The surface covered here is a greasy, positively charged patch on {the target}, LURP-one-related family protein from Vagococcus entomophilus. An exposed strand edge and the loop beside it offer backbone to pair with and side chains to pack on, while lysines and arginines ring the greasy centre. The binder is a small protein of 87 residues that lays a strand edge, a loop and its first helix across this patch. Every structure and every binding effect described here is computed; none has been measured in a laboratory.

Target sequence: MKYYIKQKVFSVREKMTVKNEQGEDVFAVEGSFLRIPKKFKLVHIRTGNVVSEIYHKPFSWFGKYEIQDAKNHRCTLVGRFSLFRKKLEIAGLNWSIVGDLMDHRYDITSPQGVIMSLNKKWFSWGDSYELSISNEEDVLLAISVAIAIDYELEKRRSRNSSSSN

Starting binder sequence: MLKITYYVKVKDGGKTRNPSYTGVVNIDEDFDPNNEEHFYILIEELKDEVIDLVLEQYPDVDEDDITILSAEVYDGNDLIYIYVYKN

Folding the sequences together gives this model.
């Protein structure tokens, strides 16, 4: 299964959507505004149902996100600082992030194989991140982890850019 | 529940504006009111959203025209923490 998220997707002013291979919006990402803790909902557009929630924990130096989908799958995305690098890890599942997060080329893997691959894709409507998800049971949680990763990376970029901007 | 009020200076076409913006905090068990870093973490969490709101309200303004002066944290009507930005 393949899904698409626009590059530079998160904006307070503009809602983010997740597209299918036909370019149709399947999920909307709805974020809280001027509220702590920061919360994102993944909403199935056709039904209006909330299918996943992403909950940012504010008292973690490197980012922490509690994630739960409507199928009651859950994990925690945790930031760590180790040996001059900021890293993201998945806890609560045997999932690992492998690859280059900063270049938006990474896999989520388990001992049984690849859960999701994220890569850049070129389209006539602009560049997107392609999410290739191996099993349908993992779709909601994998998409939600990718959204949390993207939000955390954008926060880190914004913090670093303020010193140069 | 806490509230954070941001006081902002905006340079809008030769005029100086001083709007304020308030965010809401539902604190959890990990919050320590005796730890100033926790207040700073909360204040910084909403800062970029405040800037985005200013840009929406003042469409001819860019980020260089926006200065966050201070943030005040309230518990009900009680002011419990002030952060003043160095500019």
């Amino acid at each position: 299964m393949k899904y698409y998220i626009k590059q530079k997707v998160f904006s307070v002013r503009e809602k983010m959507t997740v597209k299918n291979e036909q370019g149709e919006d399947v999920f909307a990402v709805e974020g809280s505004f001027l509220r702590i803790p920061k919360k994102f909902k993944l909403v199935h557009i056709r039904t209006g149902n909330v299918v996943s929630e992403i909950y940012h924990k504010p008292f973690s130096w490197f980012g922490k996100y509690e994630i739960q989908d409507a199928k009651n799958h859950r994990c925690t995305l945790v930031g760590r600082f180790s040996l001059f690098r900021k890293k993201l890890e998945i806890a609560g599942l045997n999932w690992s992030i492998v690859g280059d997060l900063m270049d938006h080329r990474y896999d989520i893997t388990s001992p049984q194989g690849v859960i999701m691959s994220l890569n850049k894709k070129w389209f006539s409507w602009g560049d997107s991140y392609e999410l290739s998800i191996s099993n349908e049971e993992d779709v909601l949680l994998a998409i939600s982890v990718a959204i949390a990763i993207d939000y955390e990376l954008e926060k880190r970029r914004s913090r670093n850019s303020s010193s140069s901007n | 529940m806490l509230k954070i009020t941001y006081y902002v200076k905006v340079k809008d076409g030769g005029k100086t504006r001083n709007p304020s913006y308030t965010g809401v905090v539902n604190i959890d068990e990990d919050f320590d009111p005796n730890n100033e870093e926790h207040f700073y973490i909360l204040i910084e969490e909403l800062k970029d959203e405040v800037i985005d709101l200013v840009l929406e309200q003042y469409p001819d303004v860019d980020e260089d025209d926006i200065t966050i002066l201070s943030a005040e944290v309230y518990d009900g009507n009680d002011l419990i923490y002030i952060y003043v930005y160095k500019n």

In the starting model, the binder's V24 and N26 pair backbone to backbone with the target's L34 and I36. Helix 1 of the binder lies alongside: H38, I41 and L42 pack on the target's F59, L46 covers L34, R35 and I36, and L53 sits on F33. Charge frames the contact, with the binder's E45 bridging to the target's K155 and E49 to K38. This is the first parent.

The first design combines three swaps, N26E in the loop after strand 3 and F39L and L42A in helix 1. Together they are predicted to be beneficial, and the design becomes the parent. N26 holds the target's I36 through its backbone; E26 keeps that bond, adds a salt bridge to R35 and packs on P37. A42 still packs on F59 but gives up I36, while residue 39 has no steady target contact before or after. The new charge pair probably helps, though the three swaps are not separated.

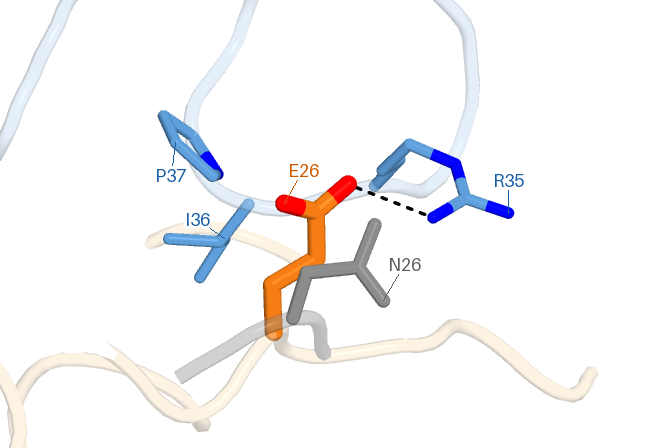
Close-up of N26E, with the old side chain in gray, the new one in orange and the target's R35, I36 and P37 in blue. The close-ups each come from a single predicted structure, whose polar contacts are dashed; the text follows the consensus of the predictions, so the two can differ.

Next come D30K in the loop before helix 1, and I41P and E44P within that helix. This design is expected to reduce affinity severely, so the parent stays. In the parent, D30 bridges to the target's K57, though it also sits near the like-charged E66; I41 packs on P58 and F59, and E44 only grazes R159. The variant has no reliable modelled placement, so its new contacts can't be read. Prolines inside a helix tend to disrupt it, which is a likely cause, but the lysine's reversed charge may contribute too.

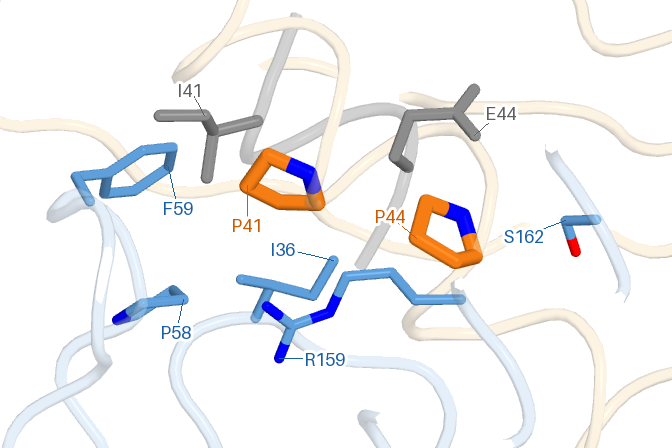
Close-up of I41P and E44P near the target's I36, P58, F59, R159 and S162.

The loop residue that now faces the target's R35 is changed alone: E26Y. The modelled interface deteriorates badly, and the parent is kept. E26 bridges to R35 and packs on P37; Y26 lies against R35 and keeps the backbone bond to I36, but loses both the salt bridge and P37. Elsewhere the binder's E49 reaches V12 and E56 bridges to R13, without rescuing the design. A neutral ring probably can't replace the acid's charge beside an arginine.

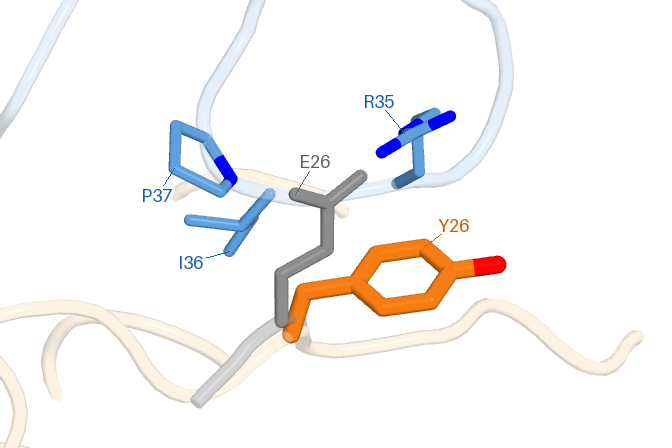
Close-up of E26Y beside the target's R35, I36 and P37.

E56P changes a residue far along helix 1, shortly before the binder's own P59. The swap is predicted to be neutral, and the parent is not replaced. E56 has only slight contact with the target's S11 and V12, and P56 has none that lasts. In the model, D28 and D30 of the binder gain salt bridges to K57 and K64, while E45 loses its bridge to R159. With so little contact at position 56 to begin with, there is probably little to lose.

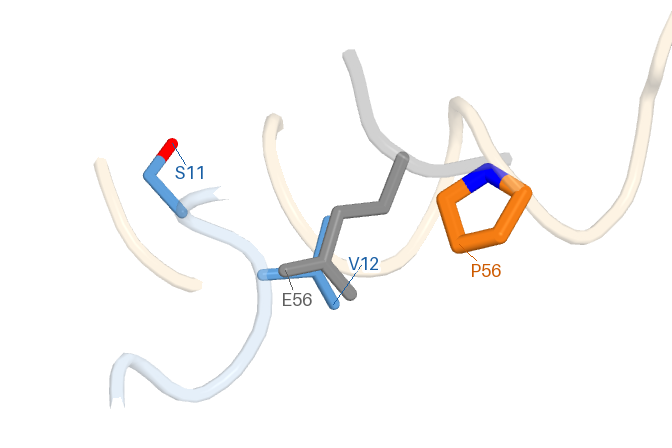
Close-up of E56P near the target's S11 and V12.

Three helix 1 swaps arrive together in the next design: I41L, A42P and D52T. It is expected to bind far less well than the parent, which remains in place. I41 packs on the target's P58 and F59, but L41 merely grazes R159. P42 touches I36 as well as F59, and T52 packs on V12 where D52 only brushed it. The whole binder also shifts, and E26 loses P37 while F31 loses F59. A proline within the helix is one plausible cause, but the design can't say which swap does the damage.

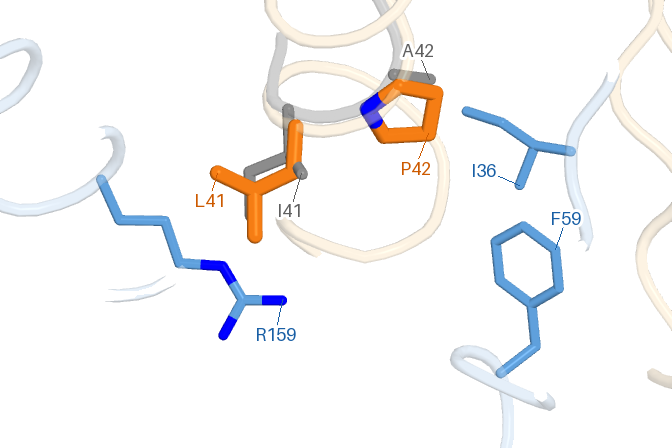
Close-up of I41L and A42P with the target's I36, F59 and R159, the old binder laid onto the new pose.

L53T alters a residue near the far end of helix 1, over the target's F33 and L34. Affinity is predicted to fall, by a clear but not drastic margin, and the parent stands. L53 packs on both of those target residues; T53 keeps F33 and lets go of L34. Threonine is smaller and more polar than leucine, so it probably covers this greasy spot less well.

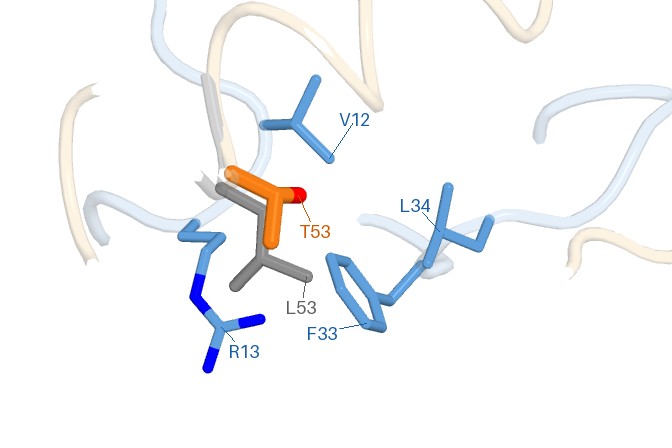
Close-up of L53T beside the target's V12, R13, F33 and L34.

In the loop leading into helix 1, F31M exchanges an aromatic ring for a flexible, greasy chain. The swap is predicted to be beneficial, and this design becomes the new parent. M31 packs on the target's F59 just as F31 does. Around it, D28 now bridges to K57 and D30 to K64. Those same bridges appear in the E56P design without a predicted gain, so they don't settle the matter; the contacts leave the improvement only partly explained.

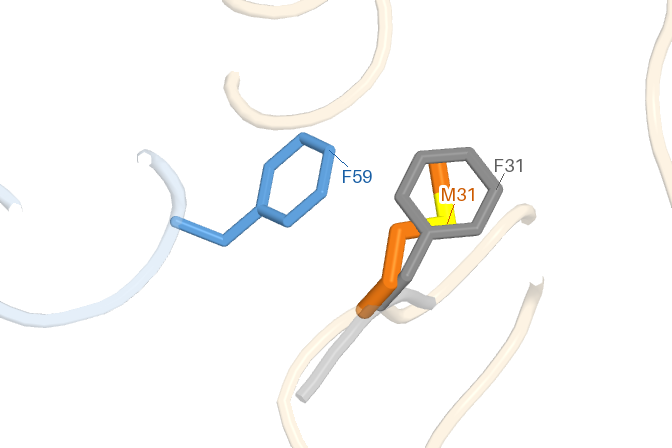
Close-up of F31M against the target's F59.

V24A trims a side chain on strand 3, the binder's pairing edge. The prediction is strongly deleterious, and the parent is unchanged. V24 pairs through its backbone with the target's L34 and I36, and its side chain packs on R35. The alanine variant has no dependable modelled position, so no replacement contacts can be described. Alanine could in principle make the same backbone bonds, which suggests that the lost greasy bulk matters.

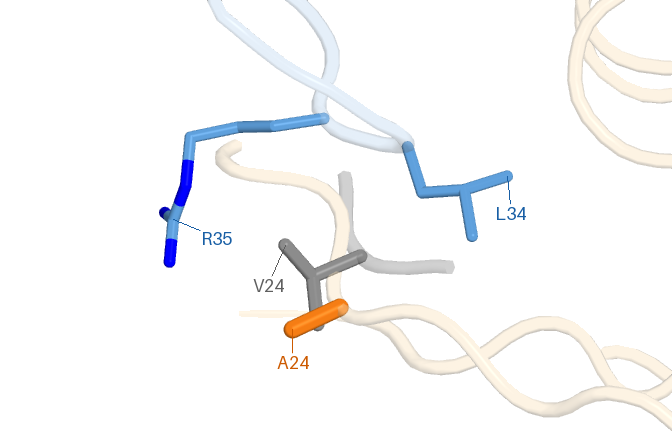
Close-up of V24A near the target's L34 and R35, the variant laid onto the earlier design's pose.

Another combined design carries Y6F on strand 1, T22D on strand 3 and L53D on helix 1. It is expected to bind about as well as the parent, which keeps its place. Residue 6 has no steady target contact in either form, and residue 22 only skims L34 in both. At position 53 the leucine packs on the target's F33; D53 still does so and adds a salt bridge to R13. That new charge pair may offset the lost grease, though the swaps are not tested apart.

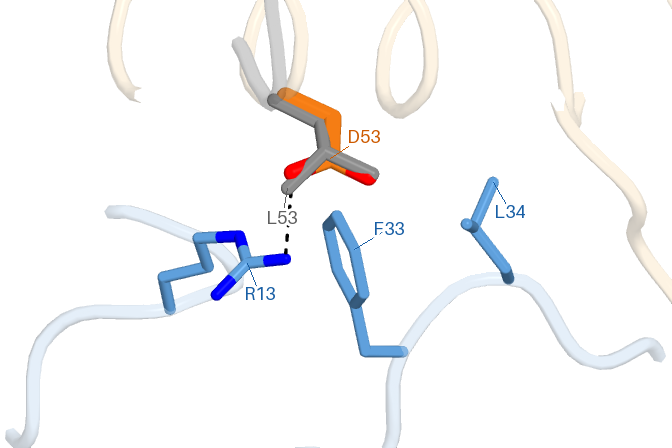
Close-up of L53D with the target's R13, F33 and L34.

E45D shortens an acid in the middle of helix 1 while keeping its charge. The modelled interface neither improves nor deteriorates noticeably, so the parent carries on. E45 packs on the target's I36 and P58 and bridges to K155 and R159. D45 keeps the packing and the K155 bridge, loses R159, and makes a hydrogen bond to K155 through its own backbone. Nearby, D48 gains a hydrogen bond to S158, while D28 loses its bridge to K57. Keeping the negative charge probably preserves most of what this position provides.

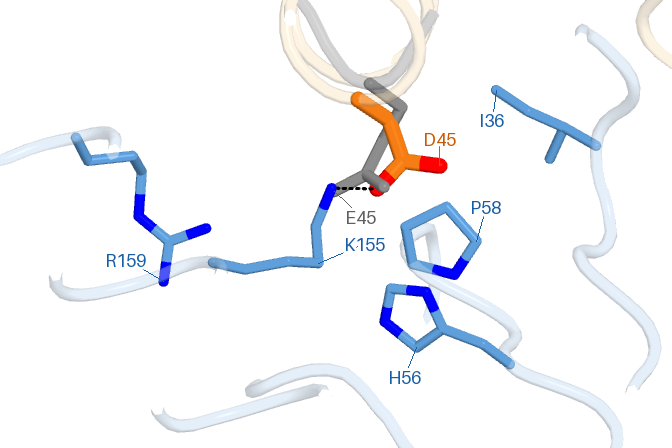
Close-up of E45D among the target's I36, H56, P58, K155 and R159.

The next design joins I41M, E49K and L53V, all on helix 1. A large loss of affinity is predicted, and the parent is retained. E49 bridges to the target's K38, and its side chain hydrogen-bonds to the backbone of L34; K49 has neither bond, though it lies against F33 and K38. M41 keeps F59 but not P58, and V53 trades F33 for L34. The binder's E45 turns to bridge K38 instead. Placing a lysine by a lysine is a likely problem, but the other swaps may share the blame.

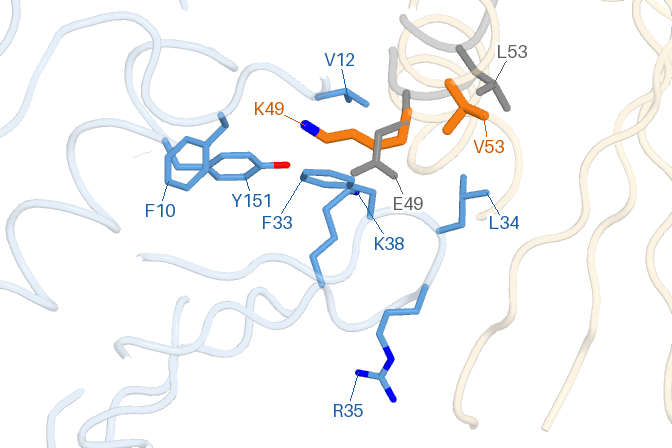
Close-up of E49K and L53V near the target's F10, V12, F33, L34, R35, K38 and Y151.

V24P returns to the pairing strand. It is predicted to be severely deleterious, leaving the parent as it was. P24 still packs on the target's R35 and keeps a backbone bond to I36, but the bond to L34 is gone and the binder shifts on the surface. Proline lacks the backbone N–H that other residues have, so it is probably a poor fit for a strand that binds through its backbone.

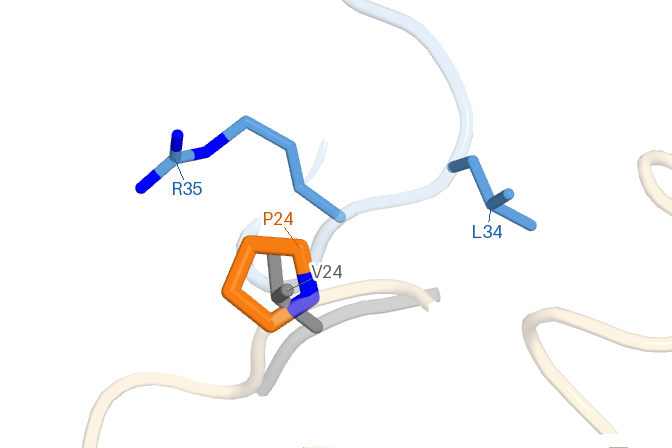
Close-up of V24P near the target's L34 and R35.

I41L is now tried alone, a swap between two greasy side chains of the same size. Even so, affinity is expected to drop sharply, and the parent holds. I41 packs on the target's P58 and F59; the leucine variant yields no trustworthy modelled placement, so its contacts are unknown. Size and polarity barely differ, so the difference in side-chain shape may matter, but the contacts can't confirm it.

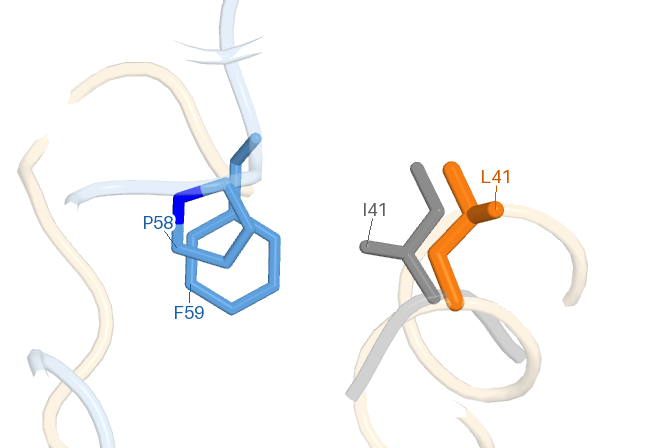
Close-up of I41L beside the target's P58 and F59, the variant laid onto the earlier design's pose.

V24F puts a large aromatic ring where V24 sits. The swap is predicted to be neutral, and the parent stays. F24 keeps the backbone bonds to the target's L34 and I36 and still packs on R35, so the contacts match the valine's. The site apparently has room for a bigger greasy group, but draws no predicted benefit from it.

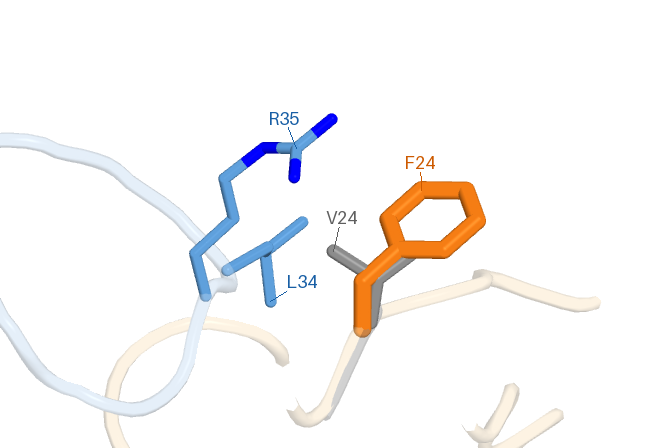
Close-up of V24F near the target's L34 and R35.

E49R reverses the charge at a helix 1 position that faces the target's K38. The modelled interface deteriorates drastically, and the parent is not replaced. E49 bridges to K38, hydrogen-bonds to the backbone of L34 and packs on F33 and L34. R49 keeps none of this and is left close to K38 with the same charge. Repulsion in place of attraction is the likely reason.

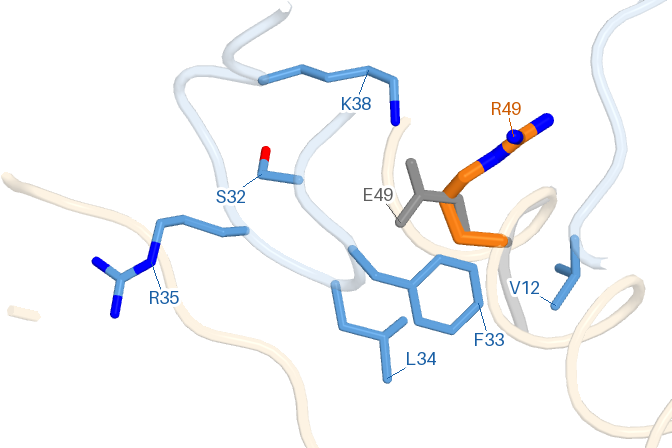
Close-up of E49R among the target's V12, S32, F33, L34, R35 and K38.

The best design overall is therefore the parent that carries N26E, F39L, L42A and F31M, and it is predicted to bind far better than the starting binder.

Best binder sequence: MLKITYYVKVKDGGKTRNPSYTGVVEIDEDMDPNNEEHLYIAIEELKDEVIDLVLEQYPDVDEDDITILSAEVYDGNDLIYIYVYKN

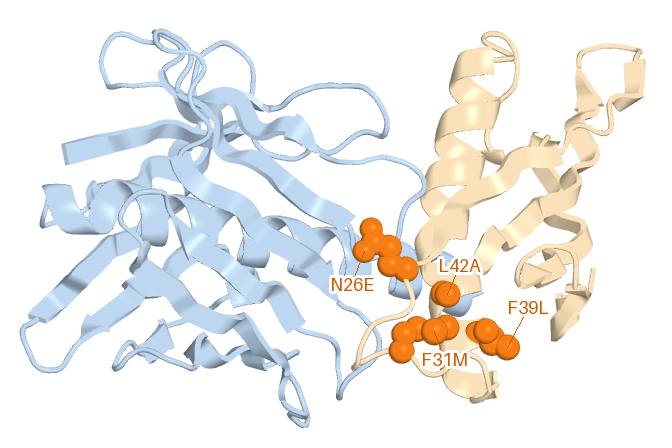
The whole final complex, with the target in pale blue, the binder in pale orange and the side chains that differ from the start as orange spheres.

What does this target want from a binder? The predictions favor a strand edge that pairs with the backbone of the target's L34 and I36. At binder position 24, that means a greasy residue with some bulk: valine and phenylalanine are predicted to serve equally well, while alanine and proline are not tolerated.

They also favor acids placed against the target's basic rim. Glutamate at 49 answers K38, and a positive charge there is the thing to avoid: arginine fails alone, and lysine fails in company. Glutamate at 26 suits R35 far better than tyrosine does, although its advantage over asparagine was seen only alongside other swaps. At 45, either acid appears to do.

The greasy centre around the target's P58 and F59 calls for isoleucine at 41; leucine alone is predicted to be very costly, and methionine and proline appear only in combined designs that fare badly. Methionine is favored over phenylalanine at 31. Alanine at 42 is part of the best design, though its own effect is unknown. Over F33, leucine at 53 is preferred to threonine, while aspartate may be acceptable given R13 nearby, a hint from a combined design. Prolines inside helix 1 are best avoided where it presses on the target, even though position 56, near its end, seems to accept one.